Biochemist: The target is a PIN domain-containing protein from Bacteroidota: MRFVFDANILMAILIGGRAFHKVILASLDVLTPDFALTELDKYSELIVEKSKLDWPAHRQYAHFIFSKLTVTPRYLVESENVEKAARLIADIDPKDISYLALAIQTDAILITRDKPIVEAARRRGFRRILLYDEFLRLYS

The starting design is a 63-residue minibinder: MTFEEKEKELNEVMQEYLTFLFVYPKKYRKKYNGITDEEFERRAKAFYSLMEELSKELEEMRK

Computed backbone of the complex, before any changes:
């Protein structure tokens, strides 16, 4: 079973510095699209500033998280799956299209904290999506 | 080099770039790691060039 994490979840993991997230990333097959890389790049200084860990521990924590994460380049997601994702959620938040498209492409479950996205996708027949709190109750 | 081997290489480069961002944050770059902002930018450009090159090669191989 594979999971797609969005950038918001990855940022929360890096800021929080919790040991159980290391276990989750080591135990599960976690993917993210390359769009998440641009978001993490944009906010890297804020993430470091807000980290709950001191610098040496945060550095080691980030290294571990990224070593367990699969980053998928957008050119490998077929245009049909991008279009399908857009039809499901573009009217809610077009920024999230890449995450949903990767989940469609890879038969993964999309994990997000965006309730409107989860509700809209489920209403429109896409069931491989969970809120982060739901994911934790089911898979941790 | 097969498609799968190049795909793995690109994934590894992307993971390395993410690690690089968090090994050399601006706040700690000079104090703990001993690189300048200019050196950081040169390495960042090299990462982006390599990721772009590998992505184009993979896209062409799918055609």

Where do they meet?

Structural biologist: The binder's first helix lies across a largely helical target surface, with hydrophobic Leu37, Leu40 and Phe66 beside acidic Asp41. The following loop and second helix reach target Glu45, Glu49 and Trp55, while the third helix meets target Tyr75 and Leu76. All structures and outcomes here are computed predictions, untested by experiment.

Biochemist: What do L21M and R62K together mean for target engagement?

Structural biologist: Binder Leu21 rests against target Asp41, while binder Arg62 touches target Leu76 and forms a salt bridge with Glu78. Engagement is predicted to weaken, so the starting design stays. No reliable binding pose emerges to show which substitution is responsible.

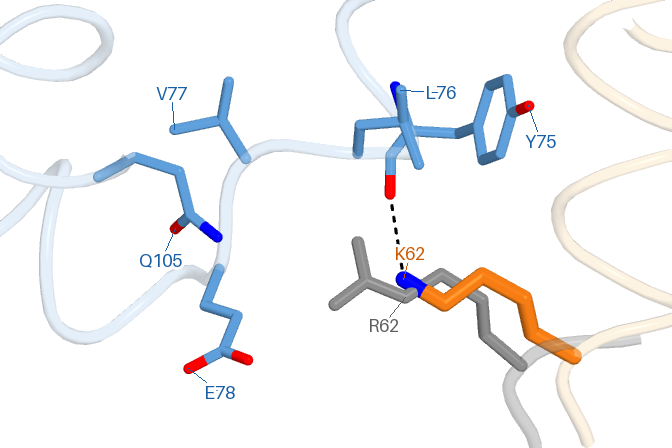
R62K near target Tyr75, Leu76 and Glu78, with the old side chain gray, the new one orange and target residues blue. These views use one predicted model apiece and draw its polar contacts as dashes; the text counts only contacts that most of the models share.

Biochemist: What is the expected effect of F3M on binding?

Structural biologist: Binder Phe3 has no persistent contact with the target. Binding is expected to stay about the same, and the substitution is not kept. Methionine finds no lasting partner either, which probably explains the indifference.

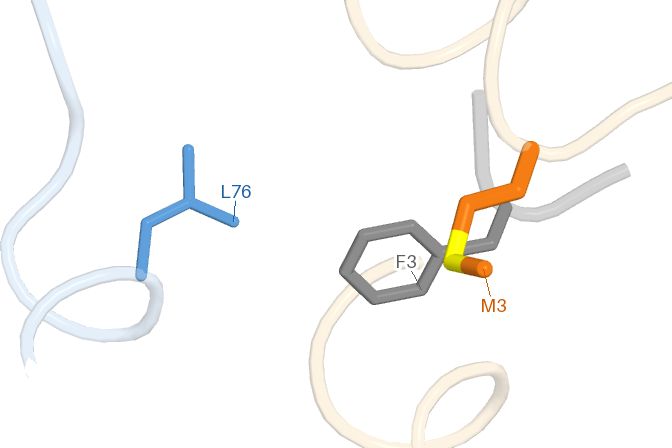
F3M beside target Leu76.

Biochemist: Is Y17R likely to make the binder stickier?

Structural biologist: Binder Tyr17, in the first helix, lies against target Leu37 and Asp41 and hydrogen-bonds to the latter. The variant is predicted to be less sticky, and its placement is uncertain. Arginine could in principle pair with aspartate, but it may be a poor replacement for the ring's packing.

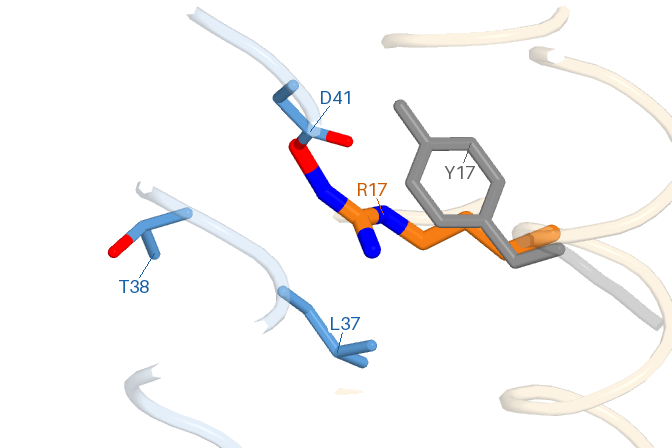
Y17R with target Leu37, Thr38 and Asp41.

Biochemist: Would binding be better or worse after F3Y and P25E?

Structural biologist: Binder Phe3 lacks a steady partner, while Pro25 in the loop touches target Val48 and Trp55. Predicted binding is similar, so the starting design stays. The tyrosine hydrogen-bonds to target Tyr75, and the glutamate meets target Ser44, Glu45 and Val48. Repulsion from Glu45 might offset the added bonding.

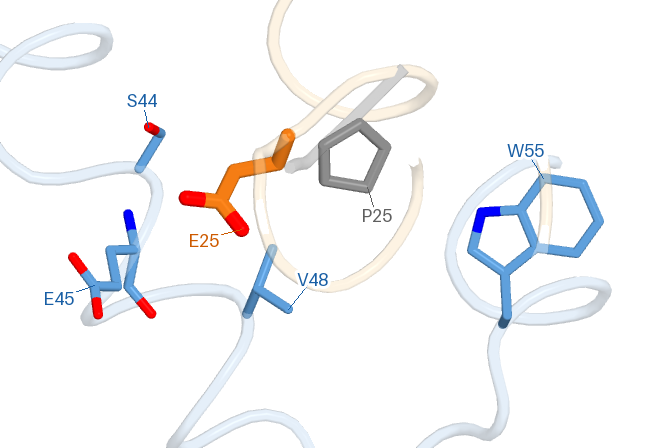
P25E among target Ser44, Glu45, Val48 and Trp55.

Biochemist: Predict how T19F with F22L affects engagement.

Structural biologist: Binder Thr19 touches target His63, and binder Phe22 nestles among target Leu14, Ser44, Ile47, Val48, Ala62 and Phe66. The prediction is weaker engagement, with no dependable pose. Leucine may underfill that mostly hydrophobic pocket, or the new phenylalanine may crowd its neighbours.

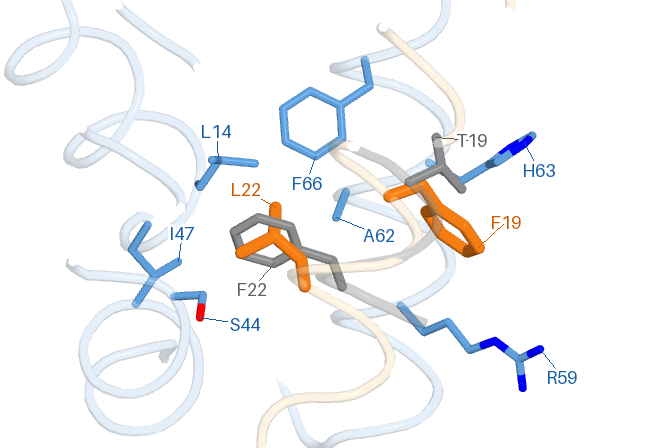
T19F and F22L with target Leu14, Ile47, His63 and Phe66.

Biochemist: Briefly, what should I expect from N11Q and Y32F?

Structural biologist: Binder Asn11 hydrogen-bonds to the backbone of target Val71, and binder Tyr32 leans on target Trp55. Little effect on binding is expected, and neither substitution is kept. Glutamine retains its predecessor's bond and adds one to target Leu69's backbone, while phenylalanine still meets Trp55. Both seem to preserve the local chemistry, although binder Arg62 loses its salt bridge.

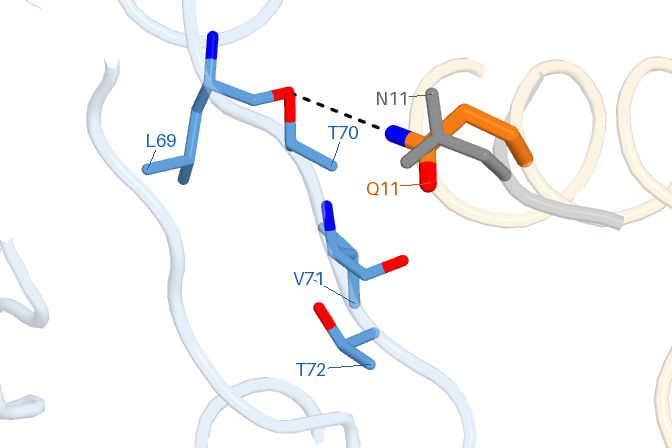
N11Q alongside target Leu69, Thr70 and Val71.

Biochemist: Are T19I and N33D likely to give a stickier binder?

Structural biologist: Binder Thr19 contacts target His63, while Asn33 in the binder's second helix only grazes target Trp55 and Arg59. Yes, the variant is predicted to be far stickier, and becomes the best design so far. Isoleucine reaches target Phe66 as well as His63, and aspartate forms a salt bridge with Arg59. Added hydrophobic packing and charge pairing could both help, but their shares cannot be separated.

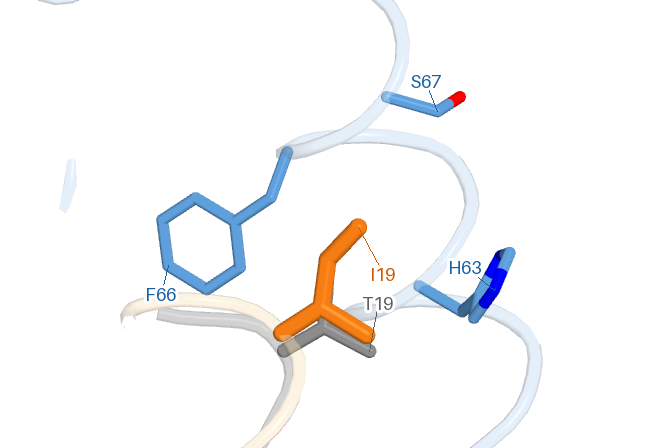
T19I with target His63, Phe66 and Ser67.

Biochemist: On that background, is binding better or worse with F22M and K26R?

Structural biologist: Binder Phe22 fills its hydrophobic pocket, and binder Lys26 bonds through its backbone to target Glu45. Binding is worse, according to the prediction. Arginine preserves the backbone bond, but methionine contacts target Leu40, Ser44 and Phe66 without reaching Leu14, Ile47 or Ala62. Poorer filling of the pocket is a plausible cause.

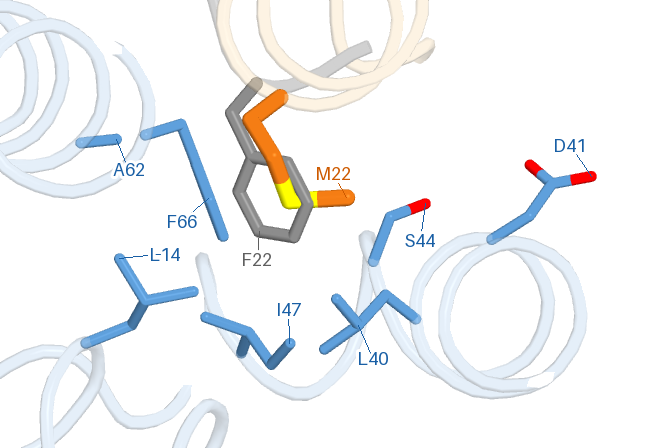
F22M among target Leu14, Leu40, Ser44, Ile47, Ala62 and Phe66.

Biochemist: What is the consequence of E7R for engagement?

Structural biologist: Binder Glu7, early in the first helix, touches target Leu76. Stronger engagement is predicted, so the substitution is carried forward. Arginine touches the same leucine, while target Tyr75 gains binder Ser55 as a partner and loses binder Leu10 and Leu58. These contacts do not clearly explain the gain.

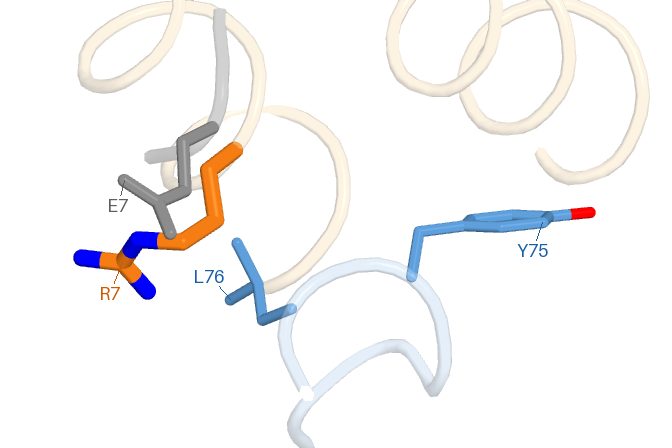
E7R near target Tyr75 and Leu76.

Biochemist: How is Y17E expected to affect binding?

Structural biologist: Binder Tyr17 still covers target Leu37 and hydrogen-bonds to Asp41. Binding is expected to diminish sharply, and no convincing pose is found. Glutamate removes the ring and would bring negative charge near that aspartate, probably a double penalty.

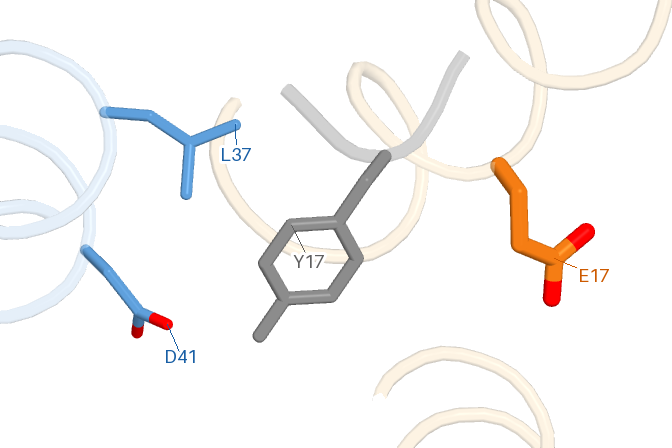
Y17E laid onto the earlier design's pose, beside target Leu37 and Asp41.

Biochemist: Are R7F and P25V likely to increase stickiness?

Structural biologist: Binder Arg7 contacts target Leu76, and binder Pro25 sits against target Val48 and Trp55. No, the variant is predicted to be much less sticky. It cannot be placed reliably, so the cause is unclear, though losing proline's rigidity might disturb the loop.

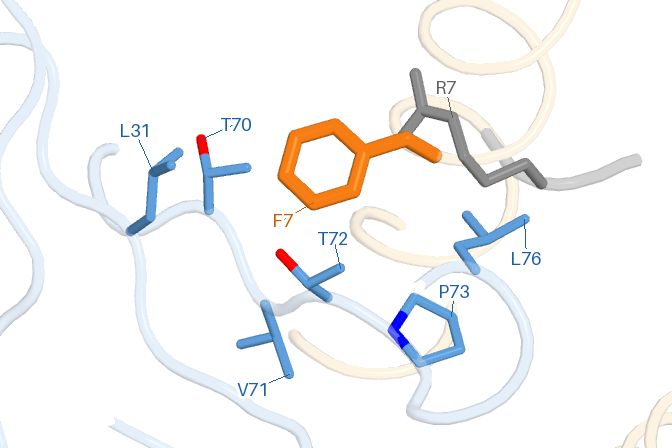
R7F near target Thr72, Pro73 and Leu76.

Biochemist: Would the binder do better or worse with L18M and R62Q?

Structural biologist: Binder Leu18 fits against target Leu37, Leu40 and Phe66, and binder Arg62 now hydrogen-bonds to target Tyr75's backbone. Modelled binding is far worse. Methionine keeps the same partners, but glutamine only brushes Tyr75. The lost bond may matter, as may altered packing along the first helix, where binder Met14 loses target Leu37.

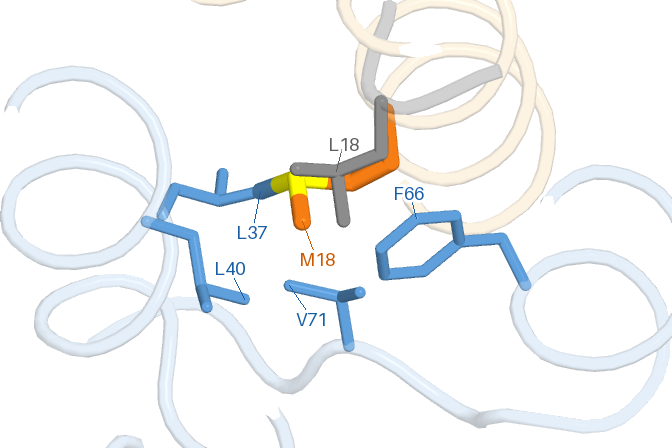
L18M with target Leu37, Leu40, Phe66 and Val71.

Biochemist: What do you predict for engagement with Y24V and K27R?

Structural biologist: In the binder's loop, Tyr24 scarcely reaches target Arg59, and Lys27 forms a salt bridge with target Glu49. Predicted engagement is much weaker. Arginine keeps the bridge and adds a backbone bond to target Glu45, while valine has no stable contact. That hardly explains the loss; perhaps the tyrosine supports the loop's shape.

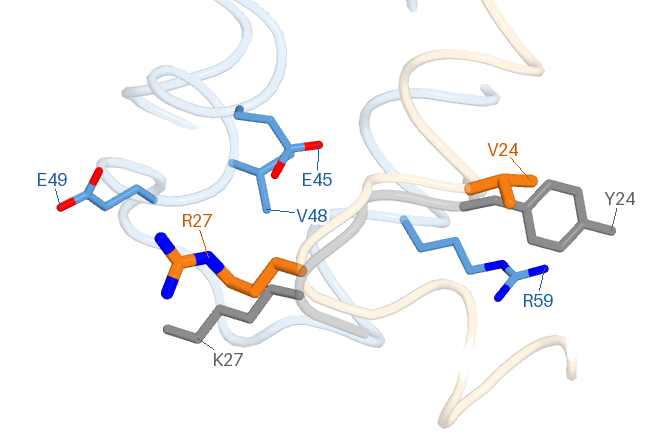
Y24V and K27R with target Glu45, Val48, Glu49 and Arg59.

Biochemist: What effect should Y32K have on binding?

Structural biologist: Binder Tyr32, in the second helix, lies against target Trp55. Binding is expected to fall greatly. Lysine makes no sustained contact, and binder Tyr17 also loses its packing. Since phenylalanine is tolerated here in an earlier pair, the aromatic ring probably matters more than the hydroxyl.

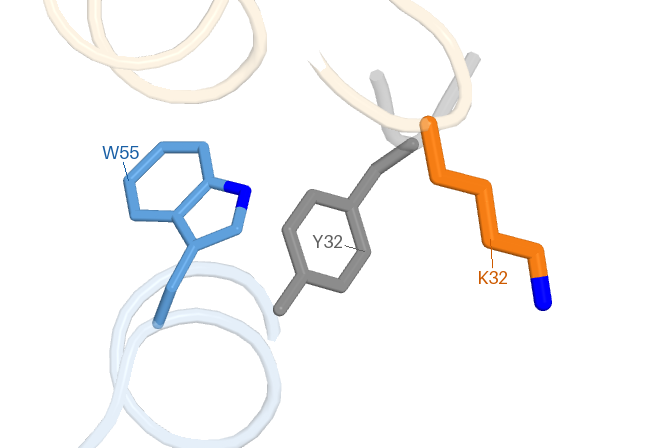
Y32K beside target Trp55.

Biochemist: Is a variant with R7L and N11E likely to be stickier?

Structural biologist: Binder Arg7 touches target Leu76, while binder Asn11 touches target Thr70 and bonds to Val71's backbone. Yes, the variant is predicted to be stickier, and both substitutions join the best design so far. Leucine spreads across target Pro73, Tyr75 and Leu76, and glutamate rests on Pro73 without the backbone bond. Binder Phe3, Leu10 and Leu58 also gain contact with target Tyr75. Broader hydrophobic coverage may be the reason, though neither substitution is isolated.

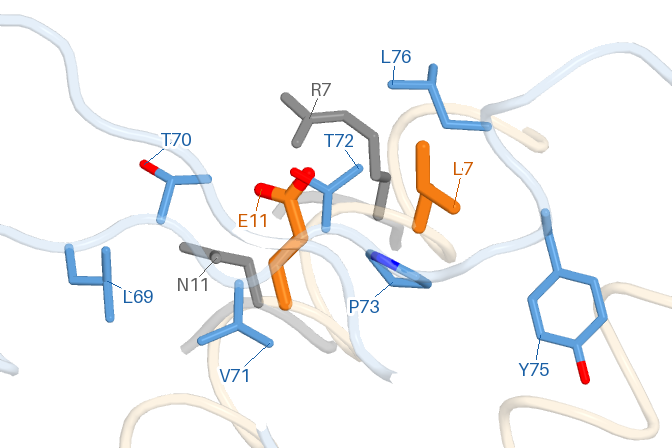
R7L and N11E with target Val71, Pro73, Tyr75 and Leu76.

Biochemist: From there, how would the binder fare after L21F and P25V?

Structural biologist: Binder Leu21 meets target Asp41 and Ser44, and binder Pro25 meets target Val48 and Trp55. Computed binding is far worse. Phenylalanine retains only Asp41, while valine keeps Trp55 but trades Val48 for Ser44 and Glu45. Both variants containing P25V fare badly, which casts suspicion on valine, but each carries another substitution.

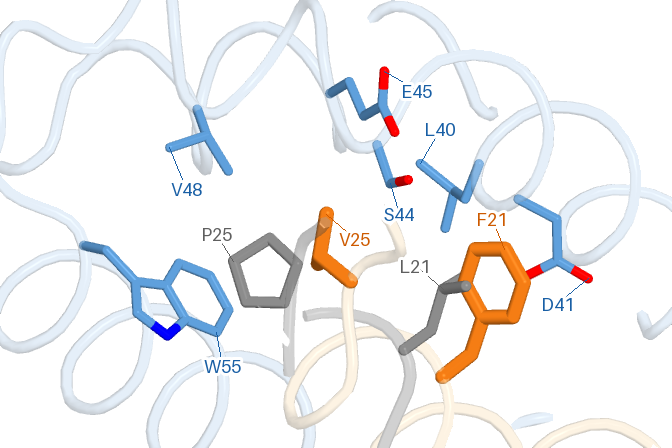
L21F and P25V with target Asp41, Ser44, Glu45, Val48 and Trp55.

Biochemist: Predict the consequence of L18D and V23L for engagement.

Structural biologist: Binder Leu18 occupies the target's Leu37, Leu40 and Phe66 patch, and binder Val23 touches target Arg59. Much weaker engagement is predicted, without a trustworthy pose. Burying charged aspartate among hydrophobic side chains is probably costly, although V23L may contribute.

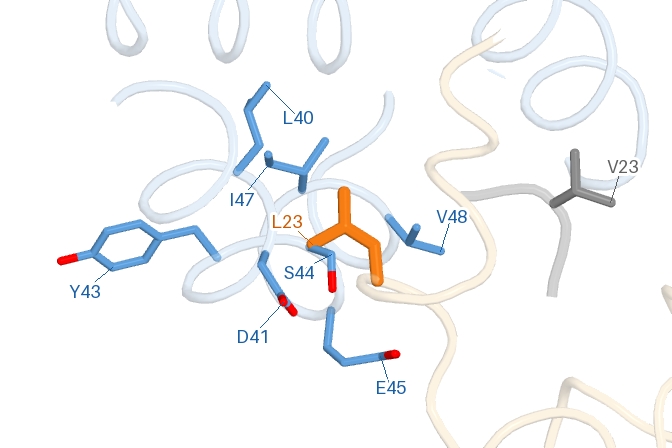
V23L laid onto the earlier design's pose, with target Ser44, Glu45, Ile47 and Val48.

Biochemist: What is the expected effect of E11Y?

Structural biologist: Binder Glu11 rests on target Pro73. Binding is expected to diminish greatly. Tyrosine contacts target Thr70, Val71 and Pro73, but binder Gln15 loses its bond to target Ser67's backbone, and binder Phe3 and Phe22 lose some packing. The bulky ring may displace the helix where asparagine, glutamine and glutamate fit.

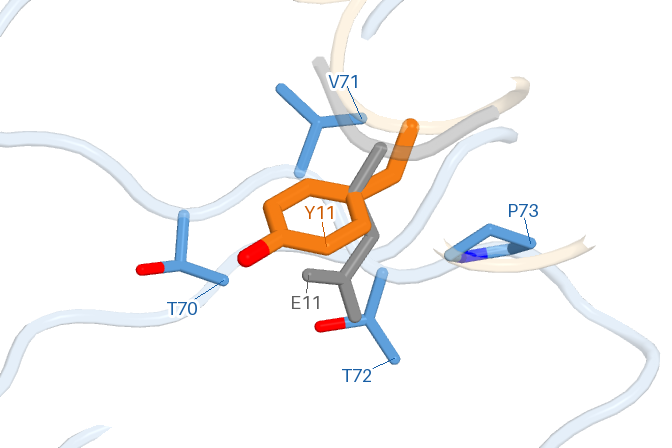
E11Y alongside target Thr70, Val71 and Pro73.

Biochemist: Which design is best overall?

Structural biologist: The one carrying E7L, N11E, T19I and N33D, predicted to bind far better than the start, with a confidently modelled interface: MTFEEKLKELEEVMQEYLIFLFVYPKKYRKKYDGITDEEFERRAKAFYSLMEELSKELEEMRK

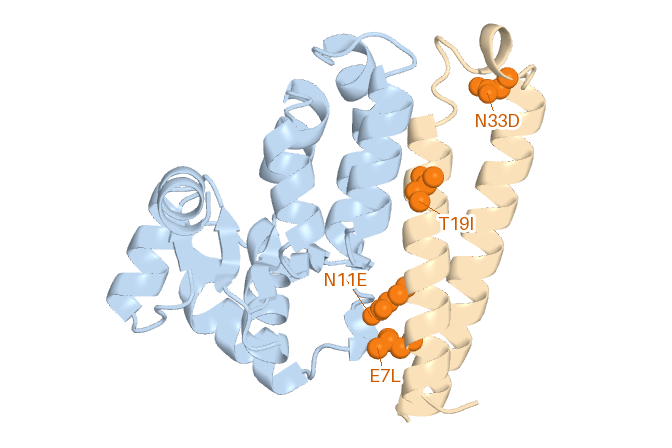
The final complex, with the target pale blue, the binder pale orange and side chains that differ from the start as orange spheres.

Biochemist: So what does this target want from a binder?

Structural biologist: The predictions favor a hydrophobic face on the first helix. Binder Met14, Leu18 and Ile19 cover the patch around target Leu37 and Phe66, and binder Phe22 fills the adjoining pocket. Binder Tyr17 supplies both a ring for packing and a hydrogen bond to target Asp41.

At one end, binder Leu7 and the third helix gather around target Tyr75. At the other, binder Pro25 and an aromatic ring at position 32 meet target Trp55. Complementary charges line the edge, with binder Lys27, Arg29 and Asp33 paired to target Glu49, Glu45 and Arg59, respectively.

Single substitutions argue against arginine or glutamate at binder position 17, lysine at 32 and tyrosine at 11. Less certainly, because those substitutions come in pairs, the predictions disfavor aspartate at 18, valine at 25, removing the rings at 22 or 24, and replacing binder Leu21 or Arg62.